# Side-chain variants of a nanobody against biphenyl 2,3-dioxygenase

A tryptophan on a β-strand, in a surface that mixes hydrophobic and acidic side chains, marked the site studied on bacterial biphenyl 2,3-dioxygenase. All structures were computer models, and every effect on binding was predicted from them rather than measured.

Target sequence: MTEATDFVTVAPAADLPPGERLVFEYGRHWVVVFNVDGEYYAIEDCCTHEEYPLSEGTLRGYSIECAKHGANFDIRTGEVLAPPAIIPVKTYPVRIQDGQIQVAVPG

Starting nanobody (VHH) sequence: QVQLVESGGGMVQPGGSLRLSCAASGFTFSVFLMSWVRRAPGKGPEWVSTIRASSGGTSYADSVKGRFTISRDNAKNTLYLQMNSLKPEDTALYYCARVLKFISGGKFSHWGQGTQVTVSS

Predicted structure:
């Protein structure tokens, strides 16, 4: 789990309804934010197996499946849930403050 | 409220130039990829160009490479499209779009109302 000190304001929470996802870029990072029934989770938008965007994949519960080779990751923890990936994906803390989605991403 | 407002369209002769602008509000413009998309009469949407949020990376449809330049001013929350050497086939309604997914086919979360570009003699 990555410790972060600065929150980036991204977009209004209304912009990301339940079941949807949002991708943004900050510094060197590509980040996808998921809304799962009012719970928000953010991960690096890059499969650790072959650098393919995880945002293009299928989410089943909390498991995001990479569209390229089918690696699965838990969006809450970044842990690998199915091969061929072996390295966890980075996660970022998410909060809603003043109606805004904020994500702690190192600049 | 997320808003995208295009301007700068008009009528121009073949070989002419126009500069389109898109004013963005209601979100943190500087962290999103932005695109220009156009819709010619009787046709579906055609992707024109995309610009990255902070890296300055740009990409263009083959039909506009070398003639169009996408740029952005993150301090002014504005996206631009400089269009040179315009051709009649560039006639279309041009939309500013916030990119949802940037891989293959692209998906856009929000669109403006569009600004009309007409290229004719």
């Amino acid at each position: 789990m990555t410790e972060a000190t600065d929150f980036v304001t991204v977009a209004p929470a209304a912009d990301l309804p339940p079941g949807e996802r949002l991708v943004f870029e900050y510094g060197r990072h590509w980040v996808v934010v998921f809304n799962v029934d009012g719970e928000y989770y953010a991960i690096e938008d890059c499969c650790t197996h072959e650098e393919y965007p995880l945002s293009e994949g299928t989410l089943r519960g909390y498991s995001i499946e990479c569209a390229k080779h089918g690696a699965n990751f838990d969006i809450r923890t970044g842990e690998v849930l199915a091969p061929p990936a072996i390295i966890p994906v980075k996660t970022y803390p998410v909060r809603i403050q003043d109606g805004q989605i904020q994500v702690a991403v190192p600049g | 409220q997320v808003q995208l407002v295009e301007s700068g369209g008009g009528m121009v002769q073949p070989g002419g130039s126009l500069r389109l602008s898109c004013a963005a509000s209601g979100f943190t413009f500087s962290v999103f990829l932005m695109s220009w998309v156009r819709r010619a009469p009787g046709k579906g949407p055609e992707w024109v160009s995309t610009i990255r949020a902070s890296s300055g990376g740009t990409s263009y449809a083959d039909s506009v490479k070398g003639r169009f330049t996408i740029s952005r001013d993150n301090a002014k929350n504005t996206l631009y499209l400089q269009m040179n050497s315009l051709k009649p086939e560039d006639t279309a309604l041009y939309y500013c779009a916030r990119v949802l997914k940037f891989i293959s086919g692209g998906k856009f979360s929000h669109w403006g109302q569009g600004t009309q570009v007409t290229v004719s003699s």

Numbering is sequential along each chain and follows no antibody scheme. In the starting model, the binder's first loop, CDR1, lay against target strand residues T9 to A11, L22, F24, E25 and W30. CDR2 gathered around target E25, and CDR3 reached target D15, R21 and E56. Mutations were all in the binder, and each variant was compared with the parent sequence, the best design at that point.

1. L33I/S55T ranked about level with the parent sequence and was not kept. In CDR1, L33 had rested against target W30, whereas isoleucine leaned on target E25. Position 55 in CDR2 made no lasting contact in either form. Hydrogen bonds appeared from binder S54 to the backbone of target G27 and from the CDR3 backbone to target E56, without a net advantage.

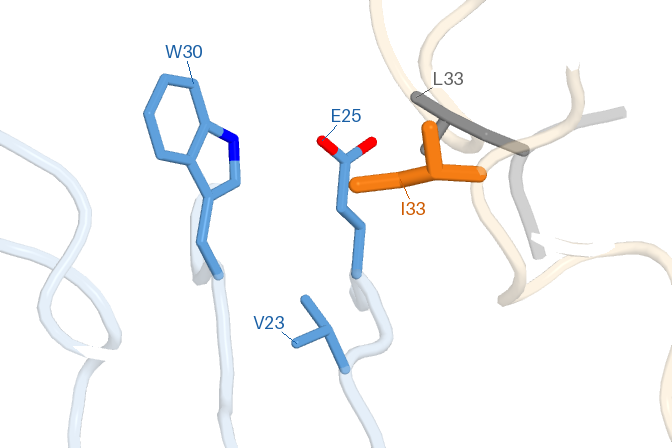
L33I beside target V23, E25 and W30, with the old side chain gray, the new one orange and target residues blue. Here and below, any dashes link polar atoms that lie close in one sampled model; the discussion ignores those that don't recur across predictions.

2. S54V ranked worse. The CDR2 serine had formed a hydrogen bond with target E25, which a valine side chain cannot do. The variant could not be placed reliably on the target, so the loss of that bond was only a likely explanation.

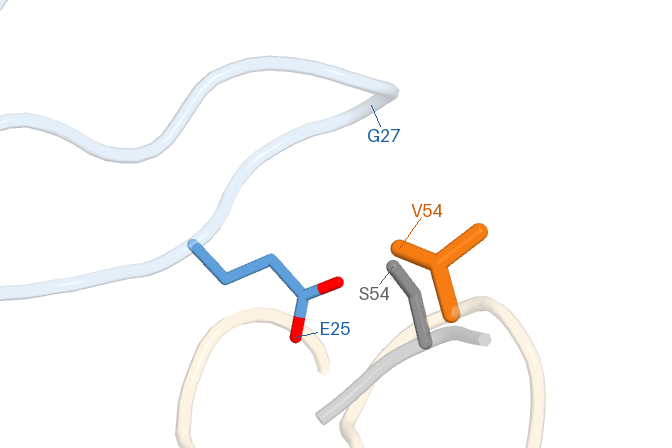
S54V with target E25 and G27.

3. R52F was computed to be unfavorable. In CDR2, R52 had made a salt bridge with target E25 while lying against target W30. No dependable model of the new complex emerged, but an aromatic ring presumably could not make up for the missing charge pair.

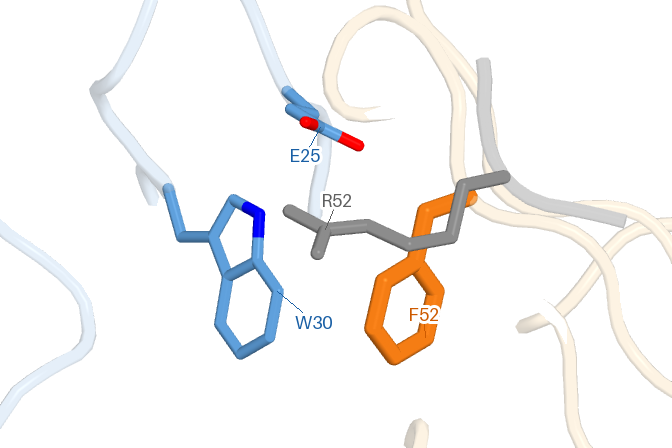
R52F near target E25 and W30.

4. I103G left the ranking essentially unchanged, and the parent sequence stood. The CDR3 isoleucine had packed against target E56, which glycine only grazed. That side chain apparently contributed little in this background.

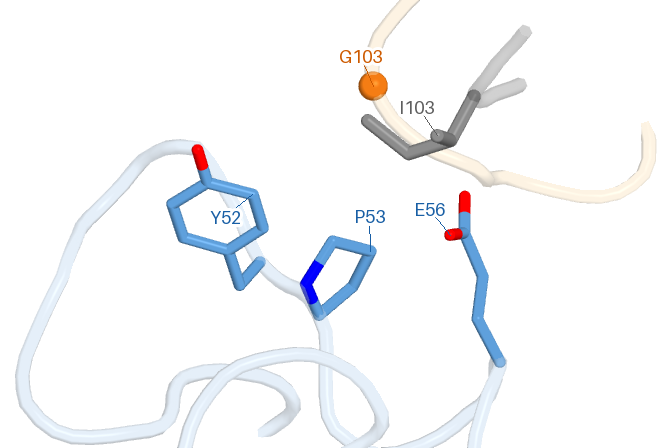
I103G alongside target Y52, P53 and E56.

5. With F27M, the design ranked worse. The CDR1 phenylalanine had covered target A11, and the methionine variant had no well-defined binding mode. A rigid ring may have suited this small hydrophobic patch, or supported the loop, better than a flexible chain.

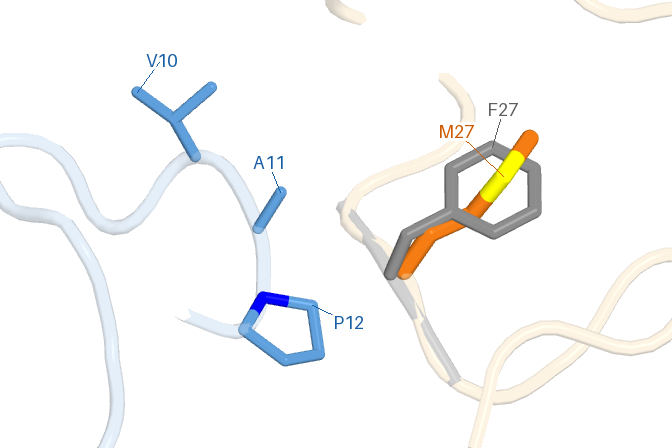
F27M facing target V10, A11 and P12.

6. T28I also ranked worse. In CDR1, T28 had hydrogen-bonded to the backbone of target T9 and V10, besides packing against V10 and pairing with it backbone to backbone. The variant's placement was uncertain. Isoleucine retains the branching but lacks the hydroxyl, which suggested that this strand called for a polar partner.

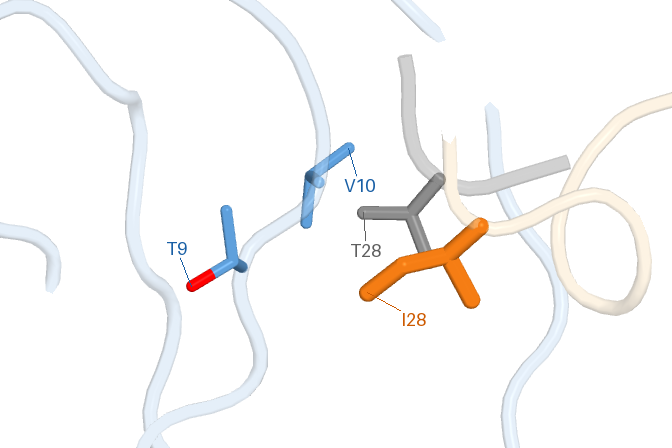
T28I next to target T9 and V10.

7. S55R was computed to be neutral and was not retained. Neither serine nor arginine at this CDR2 position held a stable contact, so a positive charge near the acidic target E25 seemed insufficient by itself.

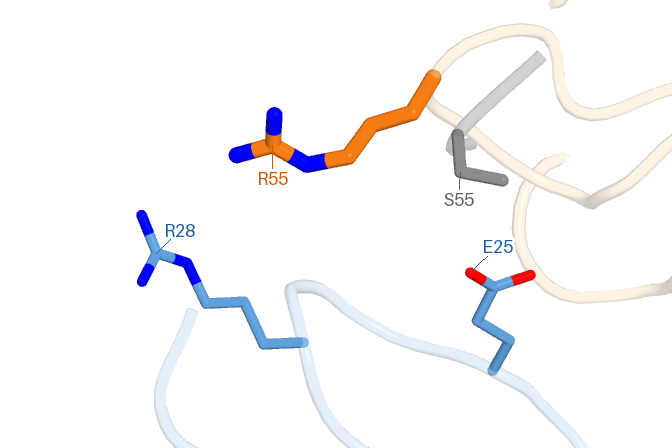
Binder mutation S55R with target E25 and R28.

8. The double mutation F27A/F32V was computed to be unfavorable. It removed two CDR1 rings, F27 from target A11 and F32 from target V10, A11 and L22, and left no trustworthy pose. Reduced hydrophobic coverage was a plausible cause, although the cost could not be divided between the mutations.

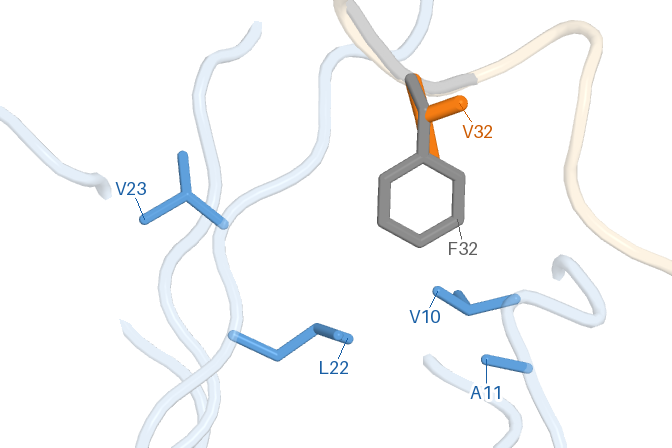
F32V with target V10, A11, L22 and V23, the variant superimposed on the earlier design's pose.

9. L100A ranked better and became the parent sequence. The CDR3 leucine had only brushed target R21, L22 and V23, and alanine still brushed the latter two. The clearer changes lay elsewhere: binder F32 exchanged its contact with target A11 for one with target F24, and binder K101 gained a salt bridge to target E56. Removing poorly used bulk may have let neighboring residues settle more favorably.

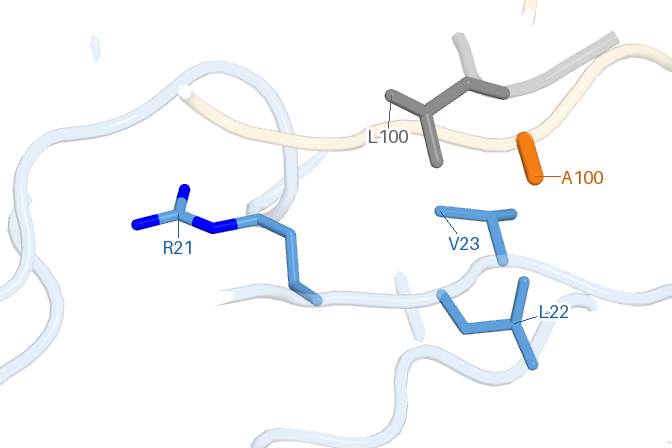
L100A beside target R21, L22 and V23.

10. R98L ranked far worse. The arginine at the base of CDR3 had formed a salt bridge with target D15, for which leucine offers no substitute. Although the variant could not be positioned with confidence, the size of the penalty suggested that this charge pair anchored the interface.

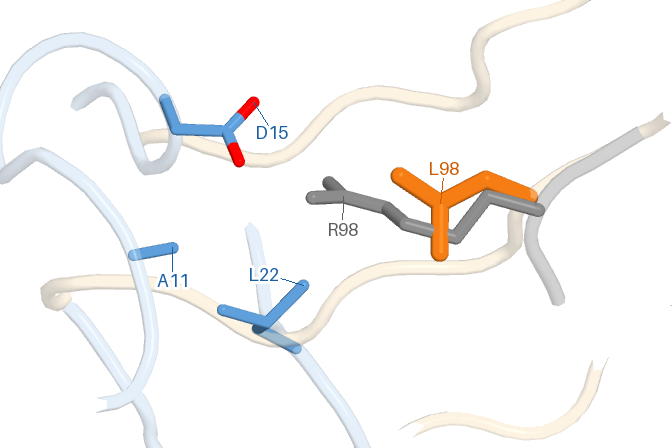
R98L with target A11, D15 and L22, the variant overlaid on the earlier design's pose.

11. F27Y/I103V ranked worse. F27, by now only lightly touching target V10 and A11, gave way to a tyrosine that packed against A11, and binder F32 regained its A11 contact. In the parent sequence, I103 had lain against target R21 and made a backbone hydrogen bond to target E20, whereas valine merely skimmed target E56. The CDR3 losses may have outweighed the CDR1 gains, but neither mutation was tested alone.

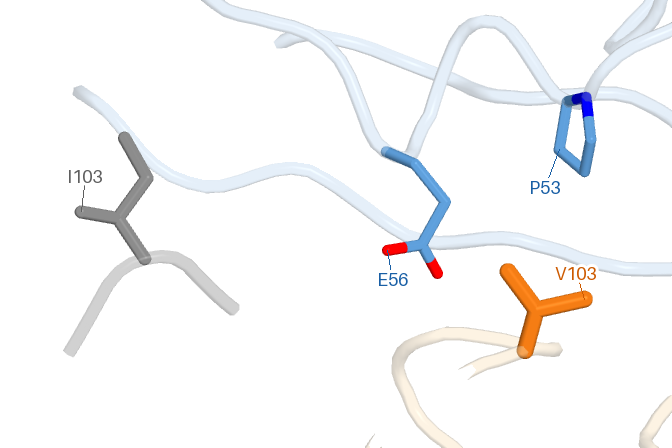
I103V near target P53 and E56, with the old binder superimposed on the new pose.

12. K101S was computed to be favorable and was carried forward with L100A. The CDR3 lysine had packed against target R21, S55 and E56 and formed a salt bridge with E56, while serine made just a hydrogen bond to E56. Binder F102 gained contacts with target F24 and D45, although binder L33 lost target W30. The small neutral residue may have eased repulsion from target R21 and allowed its neighbor a closer fit.

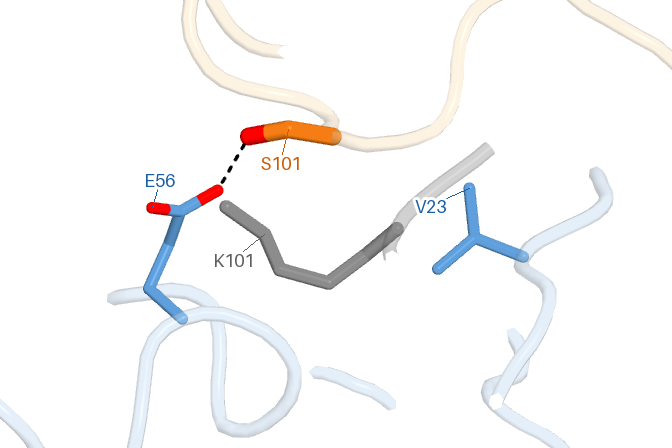
K101S with target V23 and E56, the old binder overlaid on the new pose.

13. T28N/F102R ranked better, and both mutations entered the parent sequence. N28 kept the hydrogen bond to the backbone of target T9, as well as the packing and backbone pairing with V10, but lost the side-chain bond to V10. In CDR3, F102 had lain against target V23, F24, W30 and D45. Arginine instead packed against target W30 and P53, formed a salt bridge with D45 and hydrogen-bonded to its backbone. Binder L33 also returned to W30. Pairing with the acidic D45 was an attractive explanation, though this variant did not separate the two mutations.

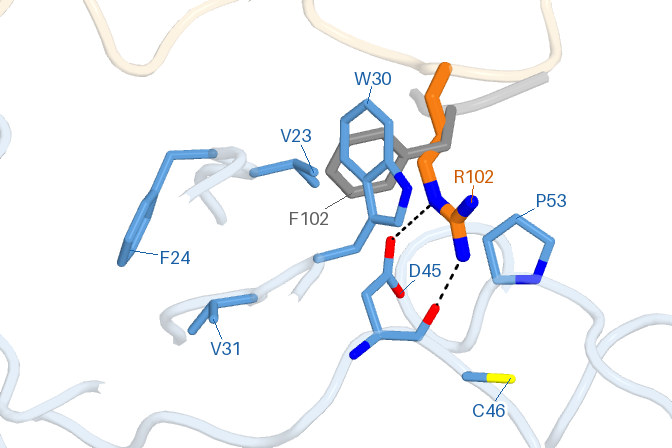
F102R among target V23, F24, W30, V31, D45, C46 and P53.

14. F32V, this time alone, ranked far worse. The ring had spanned target V10, L22 and F24, whereas valine maintained no contact and was probably too short to reach this hydrophobic patch. A new contact between binder R52 and target W30 did not compensate.

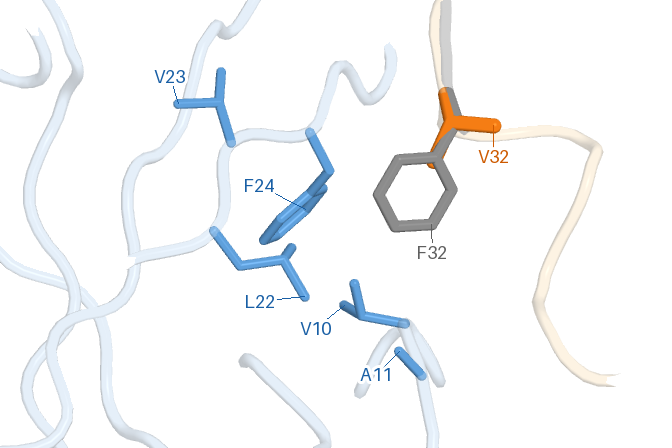
F32V facing target V10, A11, L22, V23 and F24.

15. V31N was computed to be strongly unfavorable. Like the CDR1 valine, asparagine packed against target F24 and paired with the backbone of target E25, and it even added a hydrogen bond to that backbone. The contacts therefore did not explain the result. One possibility was the cost of stripping water from an amide beside an aromatic ring.

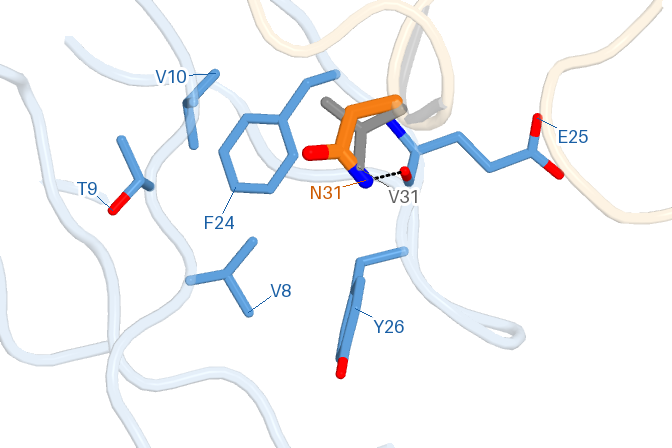
Binder mutation V31N with target V8, T9, V10, F24, E25 and Y26.

16. R102Y ranked worse. Tyrosine preserved the packing against target W30 and P53 and the bond to the backbone of D45, and it added packing against target V23 and D45. However, a neutral hydrogen bond replaced the D45 salt bridge, and binder I103 lost its contact with target Y52. Charge thus seemed more valuable here than broader packing.

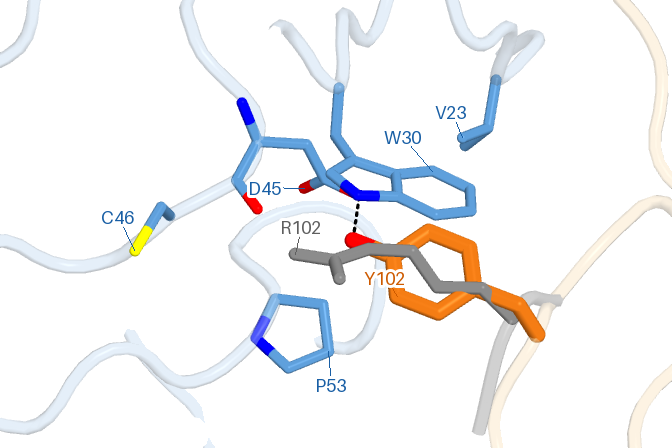
R102Y among target V23, W30, D45, C46 and P53.

17. With G26F/F32I, both in CDR1, the design ranked far worse. Glycine had scarcely reached target P12, and phenylalanine made only glancing contact with P12 and D15. I32 retained target F24 but lost V10 and L22, while binder R52 gained target W30. The result resembled that of F32V and pointed to the missing ring, although a cost from G26F could not be excluded.

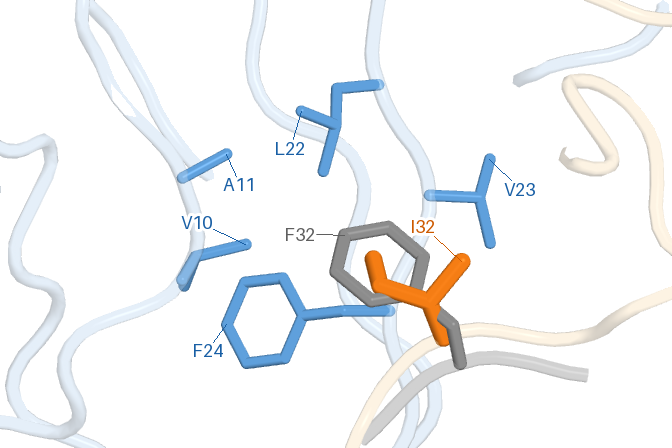
F32I beside target V10, A11, L22, V23 and F24.

18. G26W/R102I was computed to be unfavorable. Tryptophan, like glycine, hardly met target P12. I102 stayed against target W30 and P53 but gave up the salt bridge and hydrogen bond with D45, and binder R52 again picked up W30. Loss of the charge pair would agree with R102Y, though G26W may have shared in the penalty.

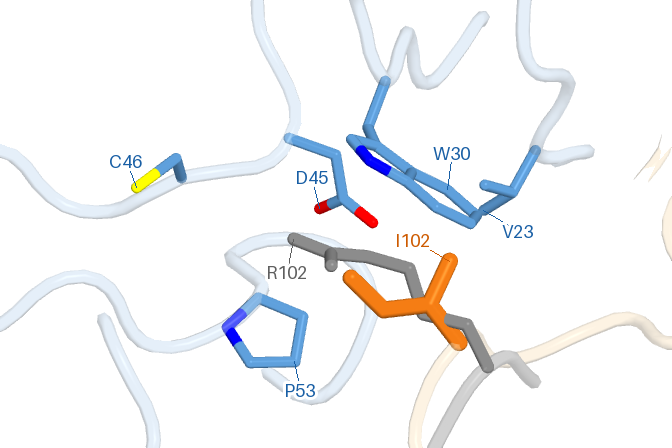
R102I with target V23, W30, D45, C46 and P53.

The best design overall was variant 13, which carried T28N/L100A/K101S/F102R. It ranked far better than the starting nanobody, and its interface was predicted with confidence.

Final sequence: QVQLVESGGGMVQPGGSLRLSCAASGFNFSVFLMSWVRRAPGKGPEWVSTIRASSGGTSYADSVKGRFTISRDNAKNTLYLQMNSLKPEDTALYYCARVASRISGGKFSHWGQGTQVTVSS

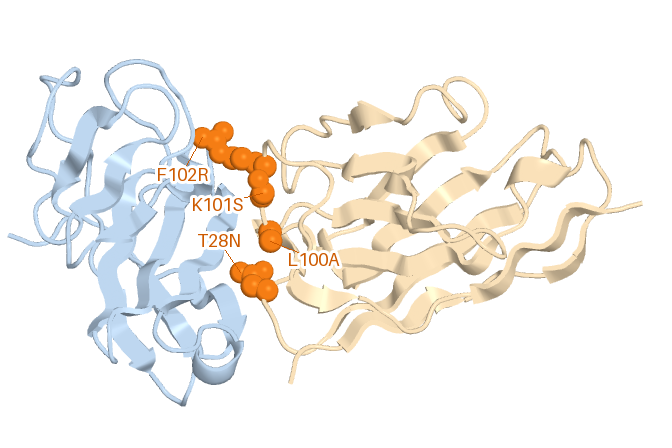
The whole final complex, with the target pale blue, the binder pale orange and side chains that differ from the start shown as orange spheres.

The predictions favored a binder that covered the target's hydrophobic strands with CDR1. This meant phenylalanine at position 32 against target V10, L22 and F24, phenylalanine at 27 against target A11, and nonpolar valine at 31 against target F24. Position 28 suited a small hydrogen-bonding residue, asparagine or threonine, facing the target backbone.

Around that patch, the models favored a partner for each acidic group: binder R98 for target D15, binder R52 and S54 for target E25, and binder R102 for target D45, alongside W30. Small residues were preferred at CDR3 positions 100 and 101, with S101 bonding to target E56. Binder positions 55 and 103 appeared tolerant when changed singly in the starting design. The changes to avoid, by these predictions, were shrinking the CDR1 rings, placing an amide at 31, putting hydrophobic residues at 28 or 54, and replacing any of the salt-bridging arginines with a neutral side chain.